Designing a minibinder against the copper chaperone PCu(A)C

The binder covered a face of the bacterial copper chaperone PCu(A)C made of beta strands, the loops around them and a short helix near the C-terminus. That surface mixes methionines and aromatic rings with small and polar loop residues. All structures and outcomes here were computed with a structural model, so they are plausible predictions that have not been checked by experiment.

Target sequence: MRQPRQGHGAPRRAGQISAGLTALRTIATTASRWLATLALLSLATIHATAREPLSAIPHVEQAFALPTPPGATTGAAYLTLSIAKGDAALTGASTPMAATVELHSMQVTQERMQMHRIEQLAISSDAPLTMTPGGGPHLMLIGLTQPLTAGDKLPLTLHFLARPDTSLEVSIKDYAEMMSLSE

Starting binder, 71 residues with three helices: RRRARRARREVARQVERIVREKGVLSDASRLALEALRRLLRADDRADIDPAVRARGYVKIFKALLPFLLTP

Backbone model:
Amino acid sequence: MRQPRQGHGAPRRAGQISAGLTALRTIATTASRWLATLALLSLATIHATAREPLSAIPHVEQAFALPTPPGATTGAAYLTLSIAKGDAALTGASTPMAATVELHSMQVTQERMQMHRIEQLAISSDAPLTMTPGGGPHLMLIGLTQPLTAGDKLPLTLHFLARPDTSLEVSIKDYAEMMSLSE
Amino acid sequence: RRRARRARREVARQVERIVREKGVLSDASRLALEALRRLLRADDRADIDPAVRARGYVKIFKALLPFLLTP
């Protein structure tokens, strides 16, 4: 049977060292948790303070869609977007009424007419984004689940680079309304 | 008068160019052309100032371009 006989001094140090290491690890763990908490609070504060004022959110000045020709599964919509301060970029849109929404631009010259997809459209306080029929940028609604009918509304969500989405109800214009708006 | 006829001919030329370049019309393009022809016929019957009519032809054509250019 091994008798627990302790000589002088040395084994007592091992117990004290273990208690000291536990206290140091606890203190370091507590400090790490305080630092993580401060980091989370700072991140939350940055998110709250990084939210832009309503005047800096892109504003929809006008929005309309065209009625679809009978049997068509593609639609077109036009936006006028402004921003009171700074710059933004429209990167896309979505609607439950279409499979996809693409940003397109038309090049209309005497030599050719072409349409191509684009990734984003700039908006600045001194250069609003204006979409008009007949050339330049527009939205293409691809794979419509139902026709766009004049007088109805199109639910649309706009996506911006590093900014909150904007949702709106877009009026579908009659072609007669378009003719009467000449000037 | 001359402005309206000139605008109508310009629209006709642009439509002919699109048809040539596409070769085969999609259903969307065909339906847009039918819509354009109906609107142009209705405009011919109206007592509209020739300048307003000329702008009308161009506006209708521009509104239908996305459909005409769809593959």

Each design was made from and compared with the parent sequence, meaning the best one up to that point.

The first design carried K59L in binder helix 3. The starting binder could not be placed reliably on the target, so Lys59 had no known partners. The design scored below the parent sequence. Its placement was also uncertain, leaving no contacts to explain the drop.

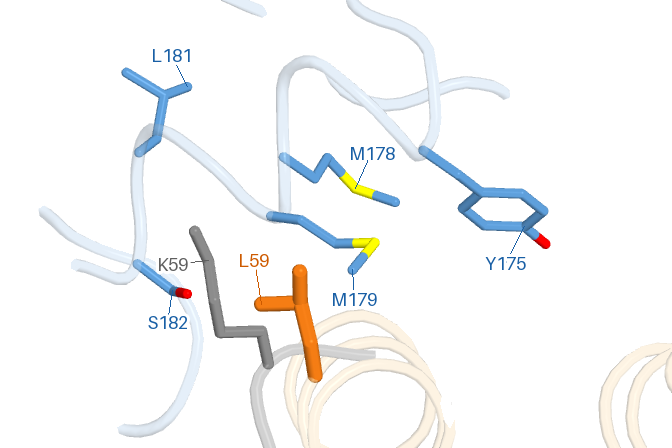
K59L with the old side chain in gray, the new one in orange, and target residues including Met178, Met179 and Ser182 in blue. Each close-up shows one of several predicted models, with close polar atoms joined by dashes; the text follows the consensus of the predictions, so the two can differ.

L39K+I60K put lysines in helices 2 and 3, replacing two hydrophobic residues whose contacts were likewise unknown. The pair scored below the parent sequence, still without a dependable binding mode. Charge may have been unwelcome at either position, but the effects could not be separated.

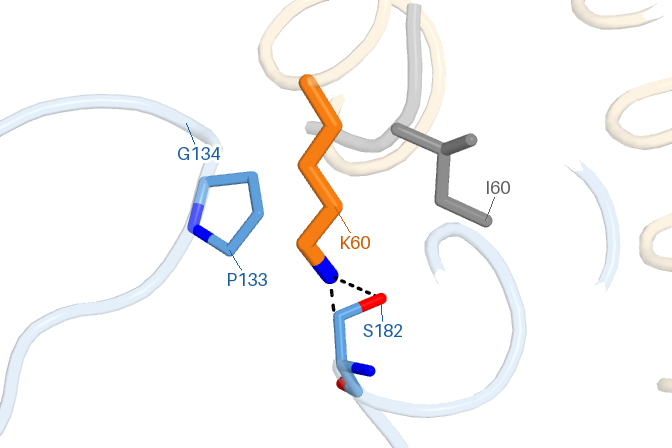
I60K near target Pro133, Gly134 and Ser182, with the old binder superimposed on the new pose.

A28D added a carboxylate to helix 2, at an alanine with no assignable contacts. This design scored above the parent sequence and replaced it. The binder now had a defined position, with Asp28 resting against target Ala72 and hydrogen bonding to the backbone of Thr73 and Thr74 and to the Thr74 side chain. A carboxylate readily accepts hydrogen bonds from amides and hydroxyls, which probably helped locate the binder on this loop.

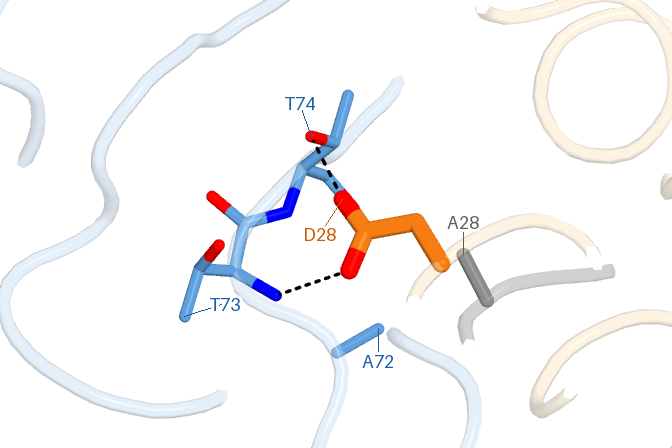
A28D beside target Ala72, Thr73 and Thr74.

R38E reversed a charge in helix 2, where Arg38 had only grazed target Pro70. The result scored below the parent sequence. Glu38 made no consistent target contact, but so small a loss hardly explained the drop.

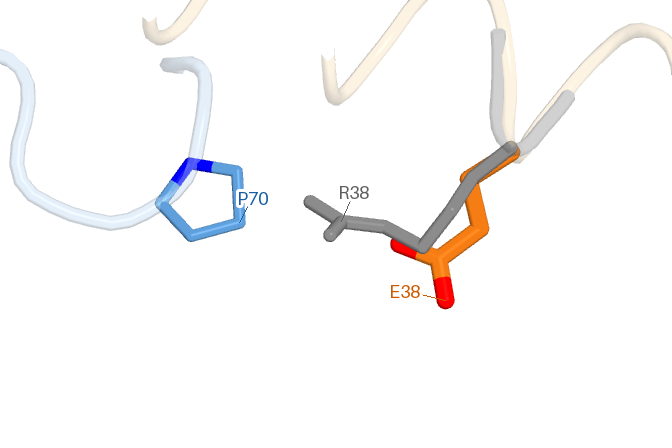
R38E beside target Pro70.

D28H+L31W enlarged two helix 2 residues: Asp28, with its hydrogen bonds to target Thr73 and Thr74, and Leu31, which lay against target Gly71 and Ala72. It scored far below the parent sequence, and the binder's position became uncertain. The rings may have crowded the loop, though neither mutation could be blamed alone.

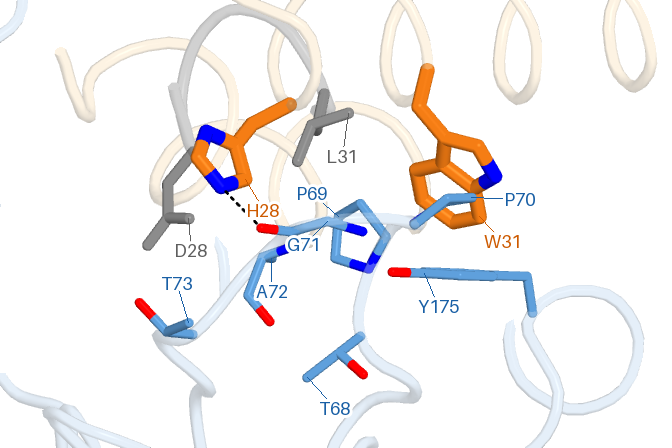
D28H+L31W with the target loop from Thr68 to Thr73 and target Tyr175.

A63L+F67L placed two leucines in helix 3. Ala63 had touched target Tyr175 and Met178, while Phe67 had covered target Pro69, Thr74, Gly75 and Ala76. The design scored far above the parent sequence, and both mutations were kept.

Leu63 reached target Phe64, Leu66, Tyr78, Pro133 and Met178, and its backbone hydrogen bonded to Tyr78. Leu67 retained the phenylalanine's partners. Elsewhere, binder Asp28 added contacts with target Thr73 and Thr74, and binder Lys59 hydrogen bonded to the backbone of target Met178. Leu63 plausibly filled a hydrophobic hollow too deep for alanine, and the smaller Leu67 may have let the helix settle, but neither was tested alone.

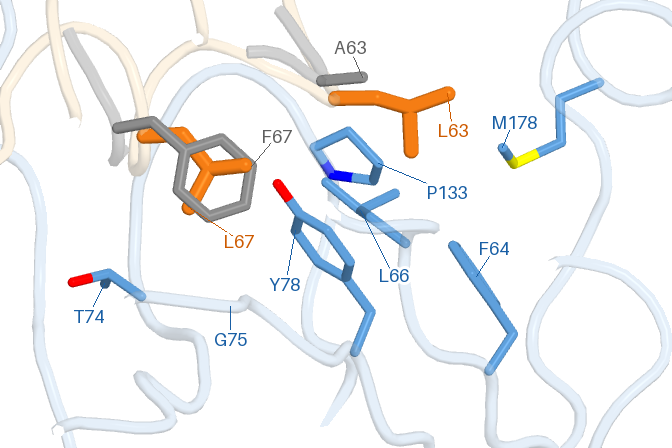
A63L+F67L among target Phe64, Leu66, Thr74, Gly75, Tyr78, Pro133 and Met178.

R45L changed a helix 2 arginine that had no lasting contact with the target. It scored about level with the parent sequence and was not kept. Leu45 reached target Met179, but binder Asp43 lost that same methionine and binder Gln14 lost target Met113, so gains and losses may have cancelled.

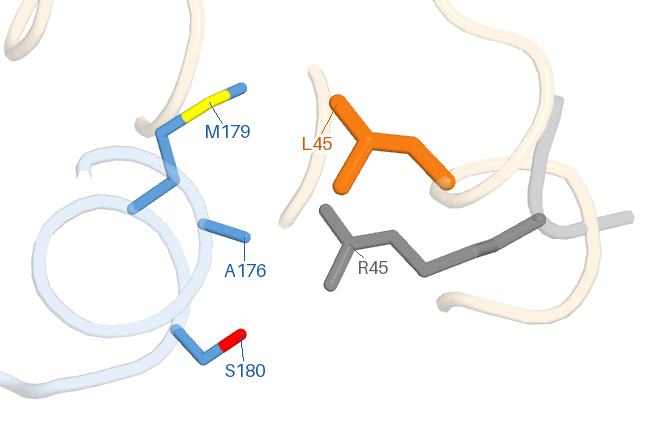
R45L near target Ala176, Met179 and Ser180.

D43L replaced the helix 2 aspartate lying against target Met179. Scoring above the parent sequence, this design became the new one. Leu43 touched the same methionine, although binder Lys59 no longer leaned on target Met178. Leucine likely suited the nonpolar methionine better than a carboxylate, which is costly to shield from water.

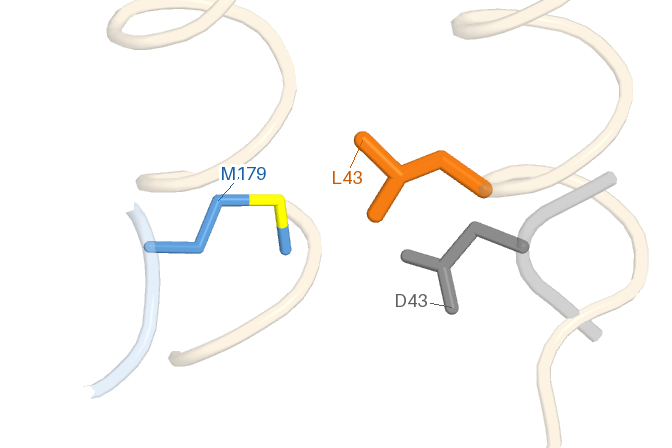
D43L beside target Met179.

D28E lengthened the binder acid that engaged target Ala72, Thr73 and Thr74. The design scored about the same as the parent sequence, so aspartate stayed. Glu28 made similar hydrogen bonds and slightly broader contact, suggesting that the loop accommodated either length.

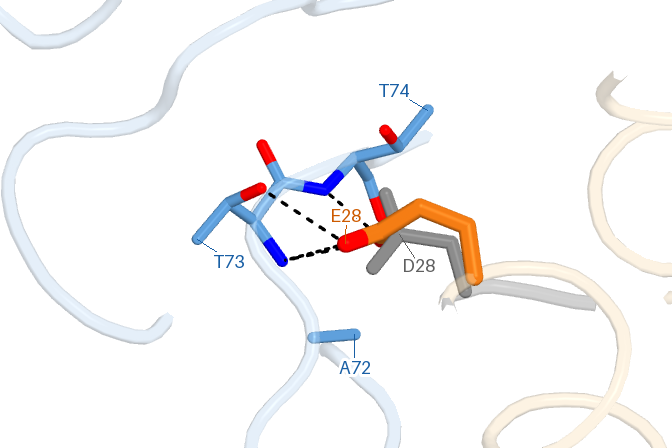
D28E with target Ala72, Thr73 and Thr74.

D28A restored the original alanine, removing the side chain that hydrogen bonded to target Thr73 and Thr74. This too scored about even with the parent sequence, which kept Asp28. Ala28 only brushed target Thr74, and binder Leu69 lost target Met115. The acid had helped earlier, so perhaps the leucines added since then held the binder well enough to make it dispensable.

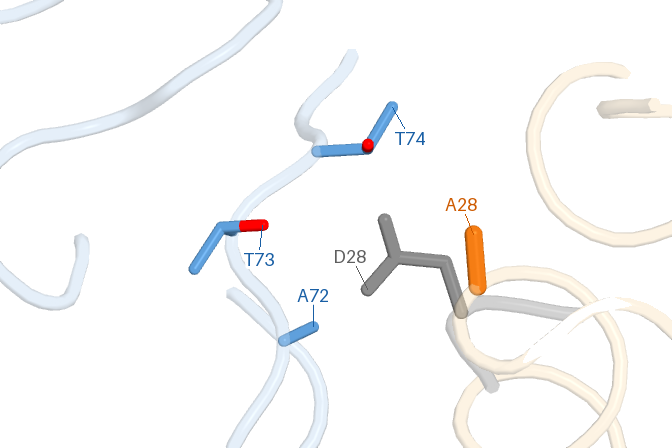
D28A with target Ala72, Thr73 and Thr74.

L31E introduced an acid where binder Leu31 sat against target Gly71 and Ala72. It scored below the parent sequence. Glu31 shifted to target Pro69, which binder Ala35 and Leu67 both lost, and binder Asp28 came away from target Ala72. The charged side chain apparently disturbed the nonpolar fit along this loop.

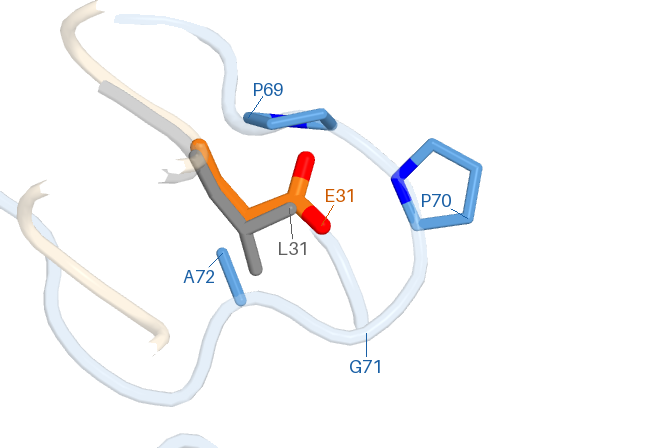
L31E beside target Pro69, Pro70, Gly71 and Ala72.

P66T swapped a threonine into helix 3, where the proline had nestled against target Met106 and His138. The design scored far below the parent sequence and could not be placed reliably. Proline usually disrupts helices, but here its compact ring or its effect on the backbone may have been needed.

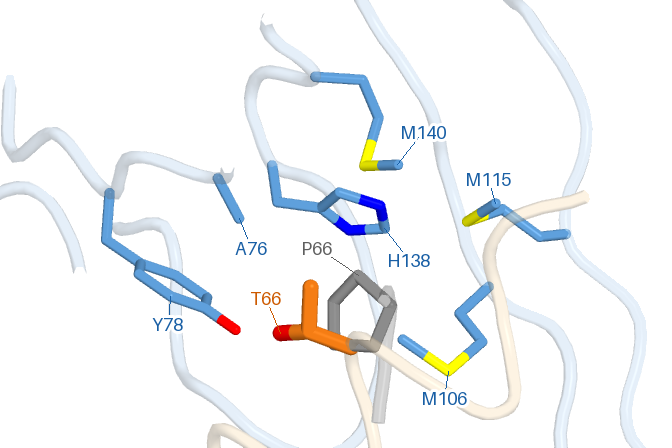
P66T overlaid on the parent's pose, with target residues including Tyr78, Met106 and His138.

P66M offered the same target pair, Met106 and His138, a flexible hydrophobic side chain. It also scored far below the parent sequence, with no clear binding mode. Threonine's polarity therefore seemed an incomplete explanation for the previous result.

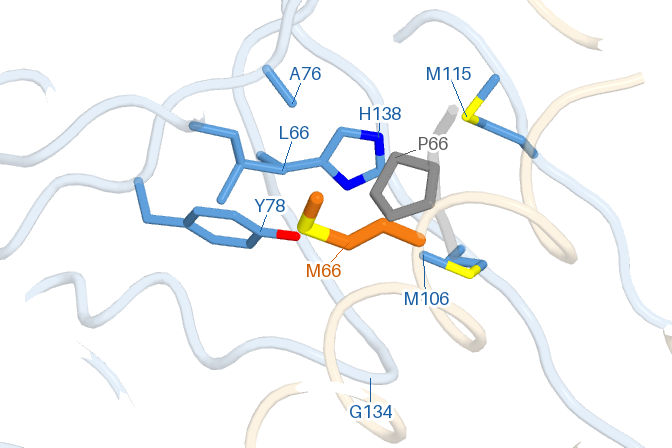
P66M overlaid on the parent's pose, near target Tyr78, Met106, Met115 and His138.

L65F+P66I changed that proline together with binder Leu65, which had contacted target Met106 and Gly134. The pair scored far below the parent sequence, and no trustworthy complex emerged. Losing proline could have been enough, so the effect of Phe65 remained unknown.

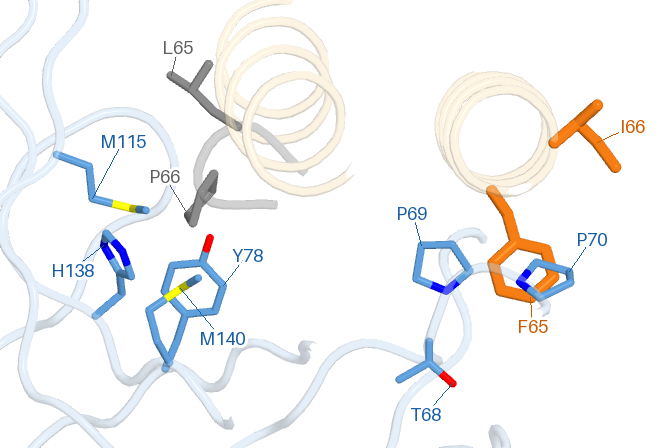
L65F+P66I overlaid on the parent's pose, with target residues including Pro69, Tyr78, Met115 and His138.

P66L put a helix-friendly leucine in place of the ring facing target Met106 and His138. Again the design scored far below the parent sequence, its position unresolved. One explanation covered all the replacements: proline has no amide hydrogen, so it may have left the carbonyl of binder Lys62, one turn earlier, free to bond with target Gly134.

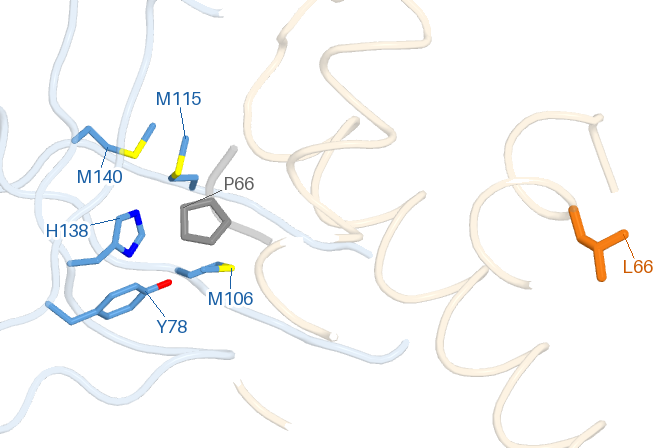
P66L overlaid on the parent's pose, among target Tyr78, Met106, Met115, His138 and Met140.

Q14I+K62G altered helices 1 and 3. Gln14 had touched target Met113, while Lys62 had lain along target Pro133 and Gly134, with a backbone hydrogen bond to the latter. This design scored far below the parent sequence and lacked a reliable placement. Glycine may have loosened the helix and removed useful packing, but Ile14 could also have contributed.

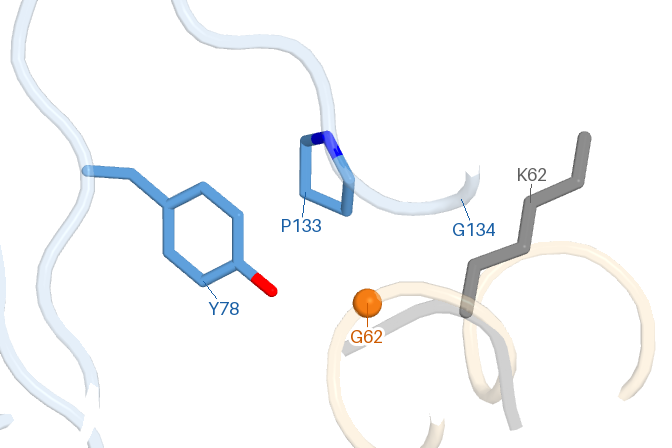
K62G overlaid on the parent's pose, near target Tyr78, Pro133 and Gly134.

The best design overall was A28D+D43L+A63L+F67L, which scored far above the start and had a confidently predicted interface.

Its sequence: RRRARRARREVARQVERIVREKGVLSDDSRLALEALRRLLRALDRADIDPAVRARGYVKIFKLLLPLLLTP

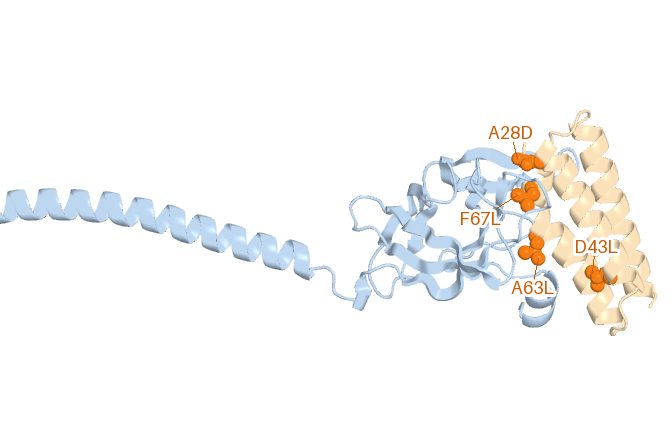
The whole final complex, with the target in pale blue, the binder in pale orange and side chains that differ from the start as orange spheres.

The predictions favored an interface built around binder helix 3. Leu63 sat among target Phe64, Leu66, Pro133, Tyr175 and Met178, and Leu67, introduced with it, covered target Pro69 and Thr74 to Ala76. Pro66 faced target Met106 and His138 and tolerated none of the replacements tried, while Lys62 supplied the backbone bond to target Gly134. On helix 2, leucine was favored over an acid both at position 31, beside target Gly71 and Ala72, and at position 43, against target Met179. An acid at binder position 28 helped early, although aspartate, glutamate and alanine later fared alike.

The predictions argued most clearly against replacing binder Pro66, and also against L31E, R38E and, in the starting binder, K59L. Large rings at binder positions 28 and 31, lysines at 39 and 60, and Q14I+K62G were disfavored too, though only tested as pairs.